Student: What is the starting design, and how does it sit on the target?

The target is an acetyltransferase from Cystobacterineae: MPSDKKPGDWKSRLDELGQRDAENQGKVVVPEQVEWETRLPHESATMGTEILAFDGERRLGHAYLSDRAAGVAWLELLYVIPRARRQGLGAKILRSVESYCSAHGVREIQGEVSINDYTETEEEVEETAAWFEERGFTRRKNGRAHWVISKSIN

The starting design is a 66-residue minibinder: MSKEAEKLLEEFEEIYREAIEKGDYEKAIEQFREIIEIIDKYPTDNMDNLGFMAKFFLRRLERLLQ

Predicted complex (target, then binder):
């Protein structure tokens, strides 16, 4: 009997998922009570802590943290699926990150905001940095369109 | 992300983890570039999430190769 798995078969599966998803897109409403899951470094390919936001079995977004130094975490990414955006979920994920950090002896969260695949312009970098500032982060310039952001966690 | 998308993400994570463990980045970089080409055909939540993660892994591998 042929194997039901082989190297590289993700190509056809990925393409089939994309076709099926394109046919079945409905509204996404972020619930008031989001379900949280934390994955520890030994469970993660990034070798960091993952904080995941779910509505039932649907992952709406996530954040990844890595160790920067004793008591200092680095926010590697903060992601929300397109149809869940602009409903406050990003802020909810950030608050969950801060709560996790507070409970685990992290006294400072750092990260960076710069030009990348999803923040493509200097204006977008500024908007993202301002978003973090509105939520208690401070920023330090680290180059053109490149900010290091930080927040003390009590 | 649907259950099937979560399984695909697990496979992306395995590609990344293996590349890191072996210190052999070029094959994984090519694989993520191929993944991204397919993903770019479909503007859906699952594909956006998978694409975000694939690009995250790709950029980290690219920095390690330099």
């Amino acid at each position: 009997m042929p194997s039901d798995k082989k190297p590289g078969d993700w190509k056809s599966r990925l393409d089939e998922l994309g076709q099926r998803d394109a046919e079945n897109q409905g509204k996404v409403v972020v619930p008031e009570q989001v379900e949280w899951e934390t994955r520890l470094p030994h469970e993660s390919a990034t070798m960091g802590t993952e904080i995941l936001a779910f509505d039932g079995e649907r992952r709406l977004g996530h954040a990844y943290l890595s160790d920067r130094a004793a008591g200092v975490a680095w926010l590697e990414l903060l992601y929300v699926i397109p149809r869940a955006r602009r409903q406050g979920l990003g802020a909810k994920i950030l608050r969950s990150v801060e709560s996790y950090c507070s409970a685990h002896g992290v006294r400072e969260i750092q990260g960076e905001v710069s030009i990348n695949d999803y923040t493509e312009t200097e204006e977008e970098v500024e908007e993202t940095a301002a978003w973090f500032e509105e939520r208690g982060f401070t920023r330090r310039k680290n180059g053109r369109a490149h900010w290091v952001i930080s927040k003390s966690i009590n | 992300m649907s259950k099937e998308a979560e399984k695909l993400l697990e496979e992306f994570e395995e590609i990344y983890r293996e590349a890191i463990e072996k210190g052999d980045y070029e094959k994984a970089i090519e694989q993520f570039r191929e993944i991204i080409e397919i993903i770019d055909k479909y503007p859906t939540d699952n594909m956006d999430n998978l694409g975000f993660m694939a690009k995250f892994f790709l950029r980290r591998l690219e920095r390690l190769l330099q």

Tutor: The structures are computed, and each change in binding is a model's judgment of the interface rather than a measurement. The binder's first two helices lie against the target helix bearing Trp10 and Leu14. Its third covers target Tyr64, Leu77 and Tyr79, with salt bridges at either end.

Student: What do the binder substitutions E6K, K41F and R59L together do to affinity?

Tutor: Predicted affinity falls sharply. They remove salt bridges to target Arg59, Asp15 and Asp117, respectively. The new leucine rests against target Glu76 and Leu77, but the pose shifts, and no one substitution can be blamed.

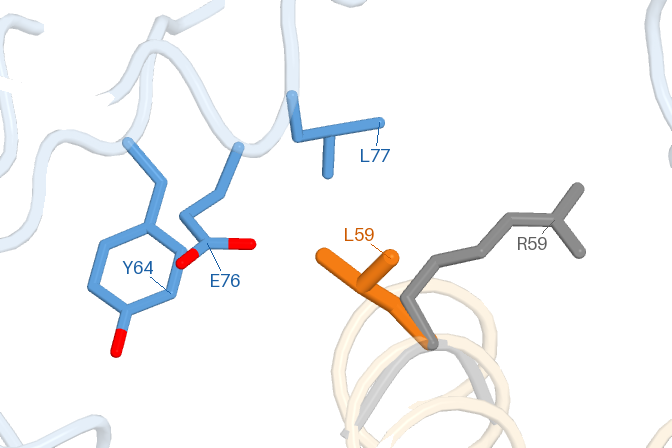
R59L near target Tyr64, Glu76 and Leu77, with the old binder overlaid on the new pose, the old side chain gray, the new orange and target residues blue. In every panel, a dashed line is a polar contact in that particular model; only those that persist from model to model count as bonds in the text.

Student: Does E34D damage the interface?

Tutor: No, predicted binding holds. The shorter acid in helix 2 loses the salt bridge to target Lys11 and only grazes Trp10, so that bridge seems dispensable.

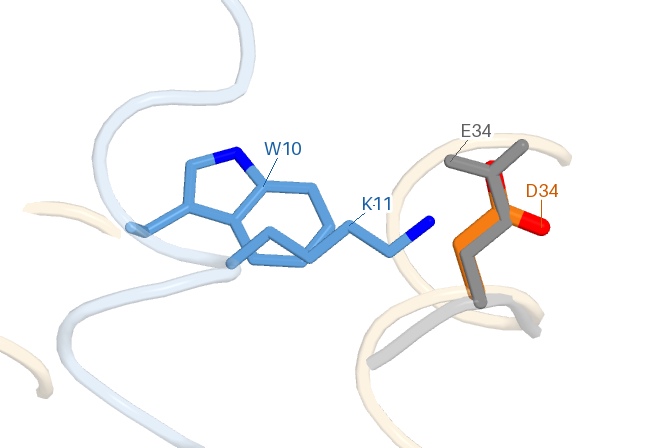
E34D beside target Trp10 and Lys11.

Student: Does R59E reduce binding?

Tutor: Yes, the model predicts a reduction. Binder Arg59, in helix 3, pairs with target Asp117, whereas glutamate finds no lasting partner. A negative charge is probably unwelcome beside that acid.

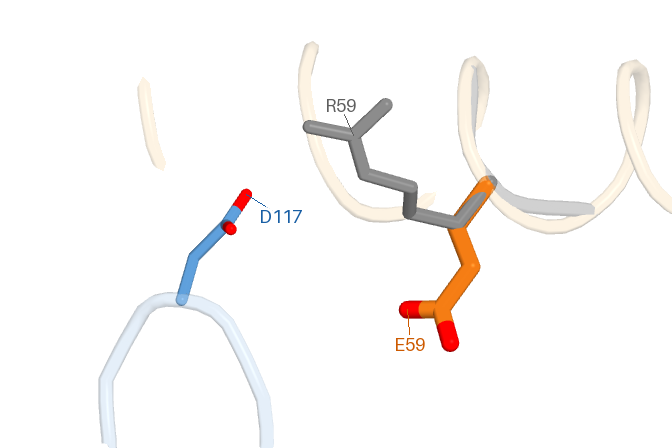
R59E with target Asp117.

Student: Good or bad for binding: M47I?

Tutor: Very bad, by prediction. Binder Met47, early in helix 3, lies against target Leu14 and Gly18. Isoleucine keeps Gly18 but trades Leu14 for Leu17. Although both side chains are hydrophobic, the flexible, unbranched one may fit this surface better.

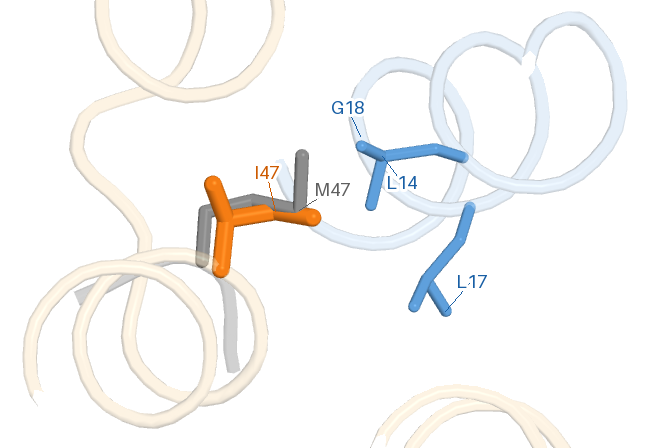
M47I among target Leu14, Leu17 and Gly18.

Student: Should I expect M53P to boost binding?

Tutor: No, expect a steep decline. Binder Met53 nestles against target His62, Tyr64 and Leu77, while proline just brushes Tyr64. Lacking a backbone NH, proline may also distort helix 3.

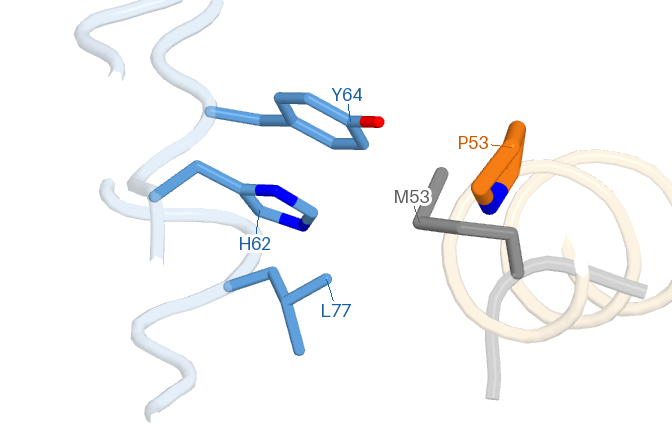
M53P facing target His62, Tyr64 and Leu77.

Student: Does a candidate with T44Y, D48I and N49T gain or lose affinity?

Tutor: It is predicted to lose a great deal. The loop tyrosine adds contact with target Ala22, and threonine still hydrogen-bonds to Tyr79, though it loses Ile81. Isoleucine cannot make binder Asp48's hydrogen bond to target Tyr79 or its salt bridge to Arg85, a plausible but unisolated cause.

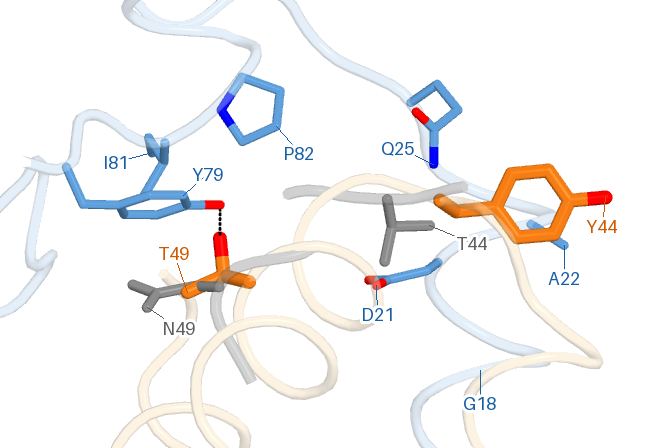
N49T and T44Y near target Asp21, Ala22, Tyr79 and Ile81.

Student: How do E4R, E11D and R60K affect affinity?

Tutor: Computed affinity decreases. Positions 11 and 60 keep their salt bridges to target Arg13 and Glu76. Position 4 turns a bridge with target Arg20 into a meeting of positive charges, making it the likeliest suspect.

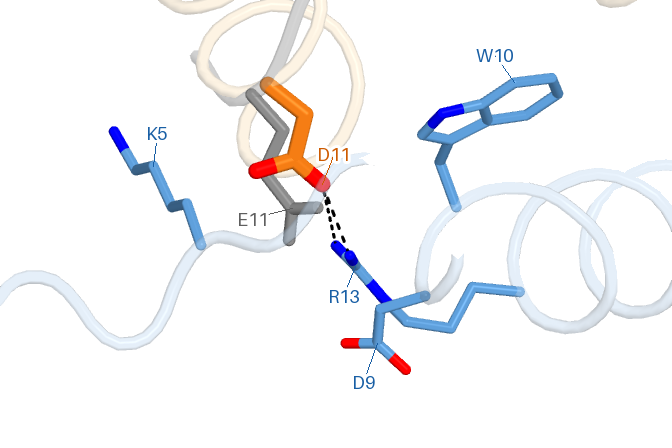
E11D near target Lys5, Asp9, Trp10 and Arg13.

Student: Do E6Q, Y16I and R59K harm the interface?

Tutor: No, binding likely holds. Glutamine exchanges the bridge to target Arg59 for a hydrogen bond to Glu57's backbone, and position 16 gives up a marginal contact. Lysine loses the bridge to target Asp117, so staying positive there may matter more than that exact pairing.

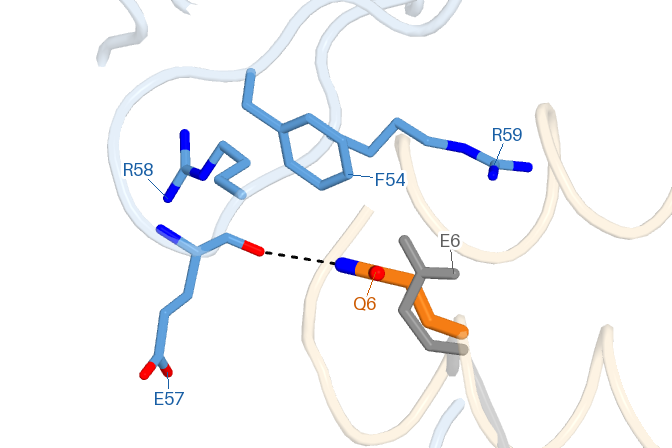
E6Q near target Phe54, Glu57, Arg58 and Arg59.

Student: Does I35A weaken binding?

Tutor: No, it strengthens predicted binding, and this candidate becomes the baseline. Alanine in helix 2 still touches target Trp10, and binder Glu11 and Phe12 now reach that ring too, although Phe12 loses target Leu14. The smaller side chain may let the tryptophan settle between the helices.

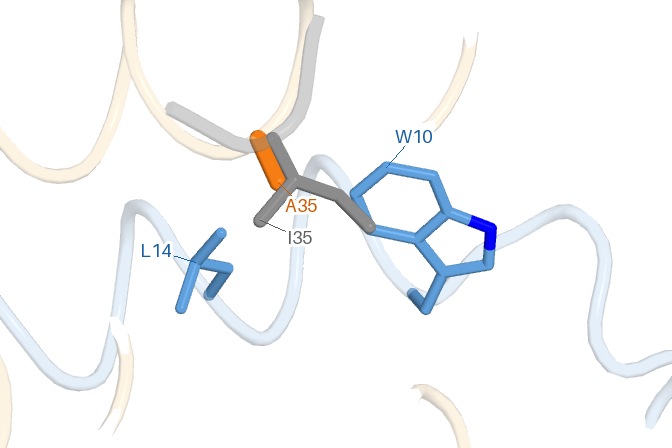
I35A beside target Trp10 and Leu14.

Student: Are K7E, Q31I and F57Y good or bad?

Tutor: Neither, in the model, so the baseline stays. Glutamate only skims target Arg13, and isoleucine meets Trp10 as glutamine did. Tyrosine gains contact with target Met47, but binder Glu11 and Phe12 leave Trp10, so gains and losses may cancel.

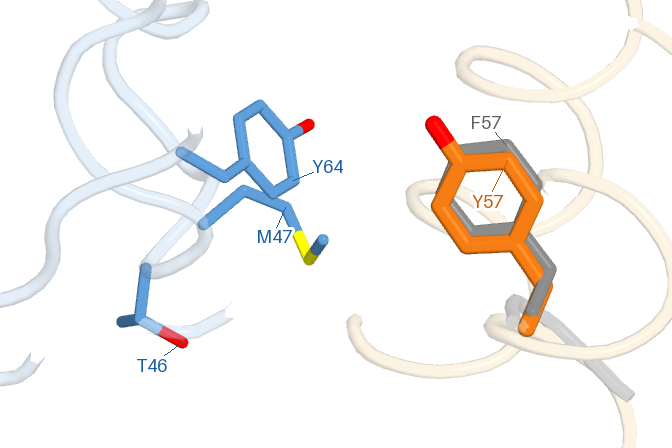
F57Y near target Thr46, Met47 and Tyr64.

Student: Should I expect a boost from E6D, E34A and P43N?

Tutor: No, expect a decline. Aspartate bridges both target Arg39 and Arg59, alanine loses the bridge to Lys11, and position 43 remains peripheral. Since E34D loses that bridge harmlessly, binder Asp45's lost contacts with target Pro82 and the Arg83 backbone may matter more.

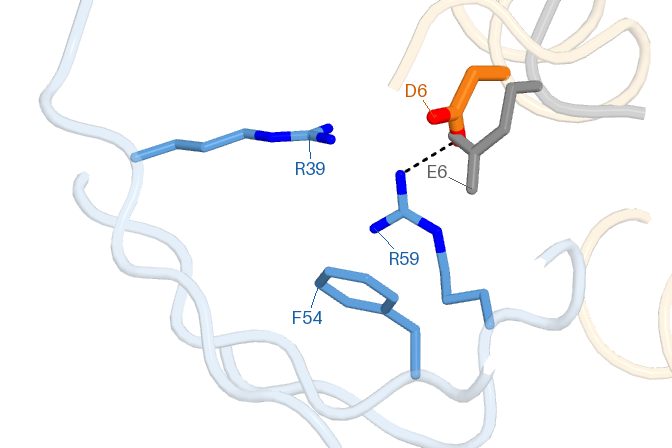
E6D with target Arg39, Phe54 and Arg59.

Student: Does affinity rise or fall with M1H, I15F and K41R?

Tutor: Predicted affinity rises, and all three join I35A in the baseline. Phenylalanine in helix 1 keeps contact with target Trp10 and adds Pro7. Arginine preserves the bridge to target Asp15, while histidine leaves target Arg59 and makes only glancing contacts. Better packing around Trp10 is a plausible reason, but the credit cannot be divided.

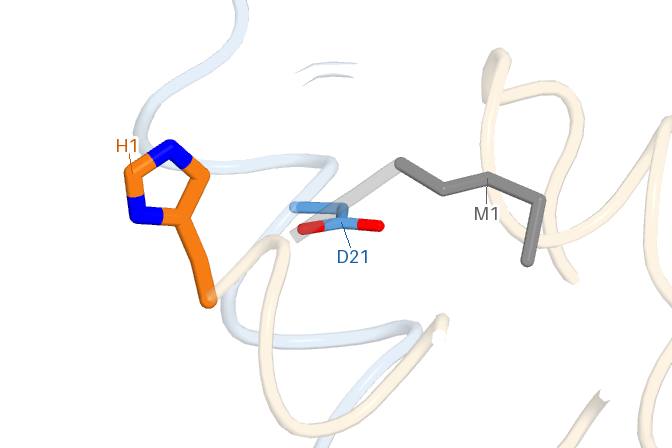
M1H near target Asp21, with the old binder overlaid on the new pose.

Student: What is the effect of F12Y, P43Q and F57V?

Tutor: Modelled affinity drops steeply. Tyrosine keeps target Trp10 but loses Leu14, which binder Phe12 touches again in this baseline. Valine loses target Met47, and position 43 stays marginal. Either lost hydrophobic contact could contribute.

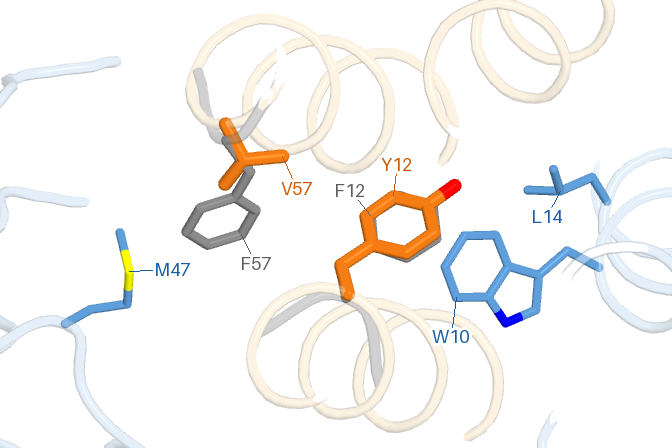
F12Y and F57V with target Trp10, Leu14 and Met47.

Student: Do L8A, E13Q and D48G damage the interface?

Tutor: Yes, binding likely suffers badly. Glutamine relieves a like-charge approach to target Glu50 and hydrogen-bonds to Tyr64. However, alanine surrenders binder Leu8's packing against target Trp10, Arg13 and Leu14, and glycine loses the links to Tyr79, Pro82 and Arg85. Those losses probably dominate.

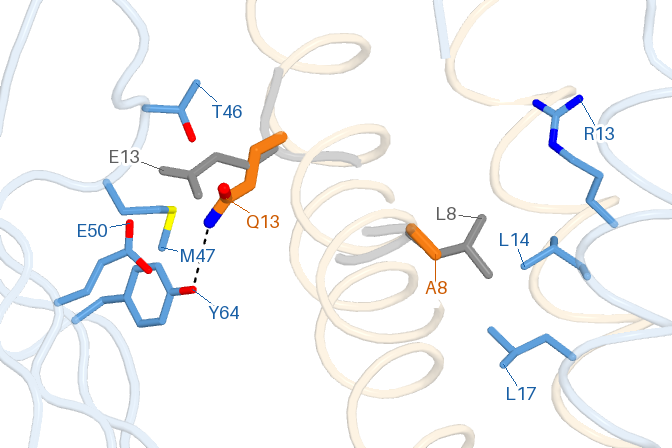
E13Q and L8A near target Arg13, Leu14, Leu17, Glu50 and Tyr64.

Student: Does R59I reduce binding?

Tutor: Yes, predicted binding is greatly reduced. Isoleucine scarcely reaches target Asp117, and binder Phe52 and Met53 lose links to target Tyr118 and Leu77. Taken with the leucine, glutamate and lysine candidates, this suggests that position 59 favors a long, positive side chain.

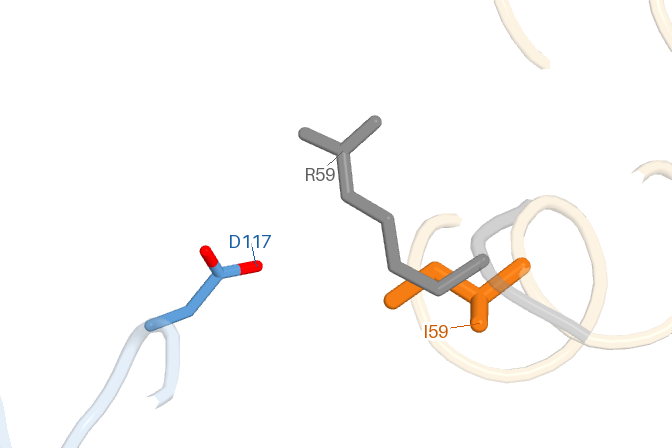
R59I with target Asp117.

Student: Is K55F good or bad for binding?

Tutor: The prediction is very bad. Binder Lys55, in helix 3, lies along target Asp117 and Tyr118, while phenylalanine touches only Asp117. A rigid, nonpolar ring probably suits this acidic edge poorly.

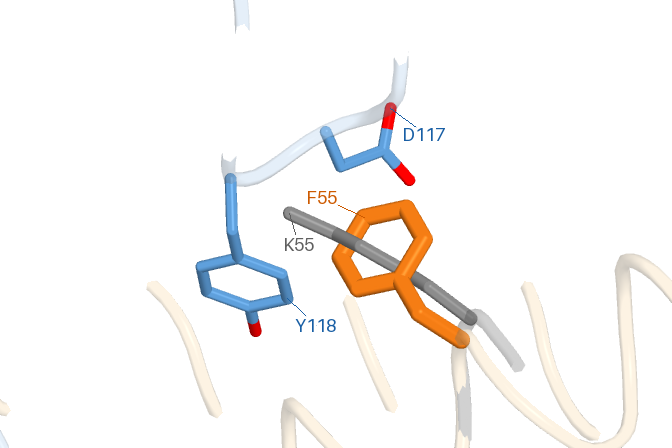
K55F beside target Asp117 and Tyr118.

Student: Should F12I boost binding?

Tutor: No, expect a decline. Isoleucine keeps target Trp10 but loses Leu14, and binder Glu11's hydrogen bond and Phe32's packing with that tryptophan disappear. Since I35A also costs the Leu14 contact, the disturbance around Trp10 may be the better explanation.

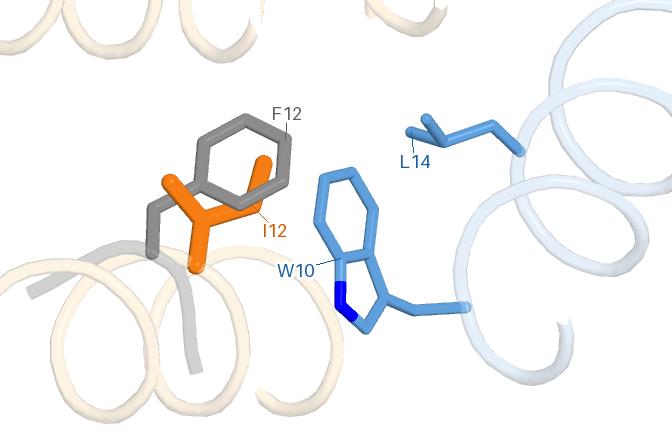
F12I beside target Trp10 and Leu14.

Student: Does a candidate with E11V, T44H and D45W gain or lose affinity?

Tutor: It loses heavily in the model. Valine forfeits the hydrogen bond to target Trp10 and the bridge to Arg13. Histidine shifts toward target Gly18. Tryptophan finds target Asn24, Val28 and Arg58, but sacrifices the salt bridge and backbone hydrogen bond to Arg83. The new contacts apparently cannot replace the lost polar pairings.

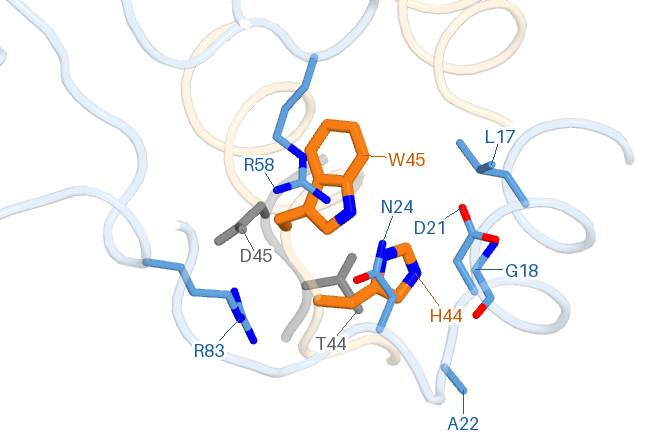
D45W and T44H near target Gly18, Asp21, Asn24, Arg58 and Arg83.

Student: Which design comes out best?

Tutor: The one carrying M1H, I15F, I35A and K41R, whose interface is confidently modelled and predicted to be far better than the starting one.

Its sequence is: HSKEAEKLLEEFEEFYREAIEKGDYEKAIEQFREAIEIIDRYPTDNMDNLGFMAKFFLRRLERLLQ

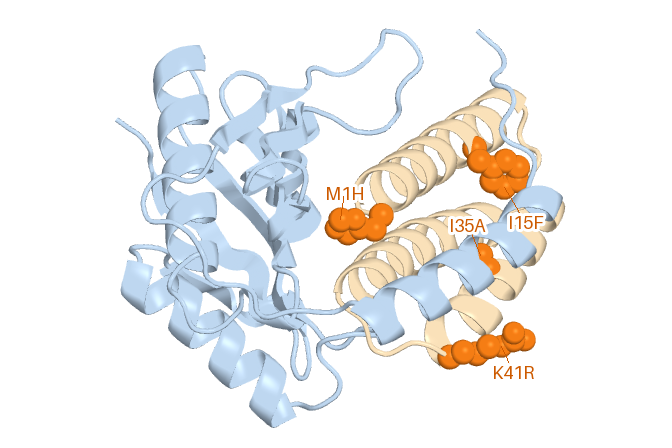
The final complex, with the target pale blue, the binder pale orange and side chains that differ from the start as orange spheres.

Student: What does this target want from a binder?

Tutor: The predictions favor a fitted hydrophobic cradle for target Trp10 and Leu14, with a small residue at binder position 35, phenylalanine at 12 and flexible methionine at 47. Binder Leu8 and Phe15 belong to it too, though neither is changed alone. Along helix 3, they favor Met53 against target His62, Tyr64 and Leu77, and long, positive side chains at 55 and 59 near target Asp117.

Grouped substitutions suggest keeping acids at binder positions 45 and 48 for target Arg83 and Arg85, and a base at 41 for target Asp15. Binder Phe52 and Phe56 also cover target Leu77, but are never varied.

The model disfavors proline at binder position 53, isoleucine at 12 or 47, an aromatic ring at 55, and an acidic or hydrophobic residue at 59.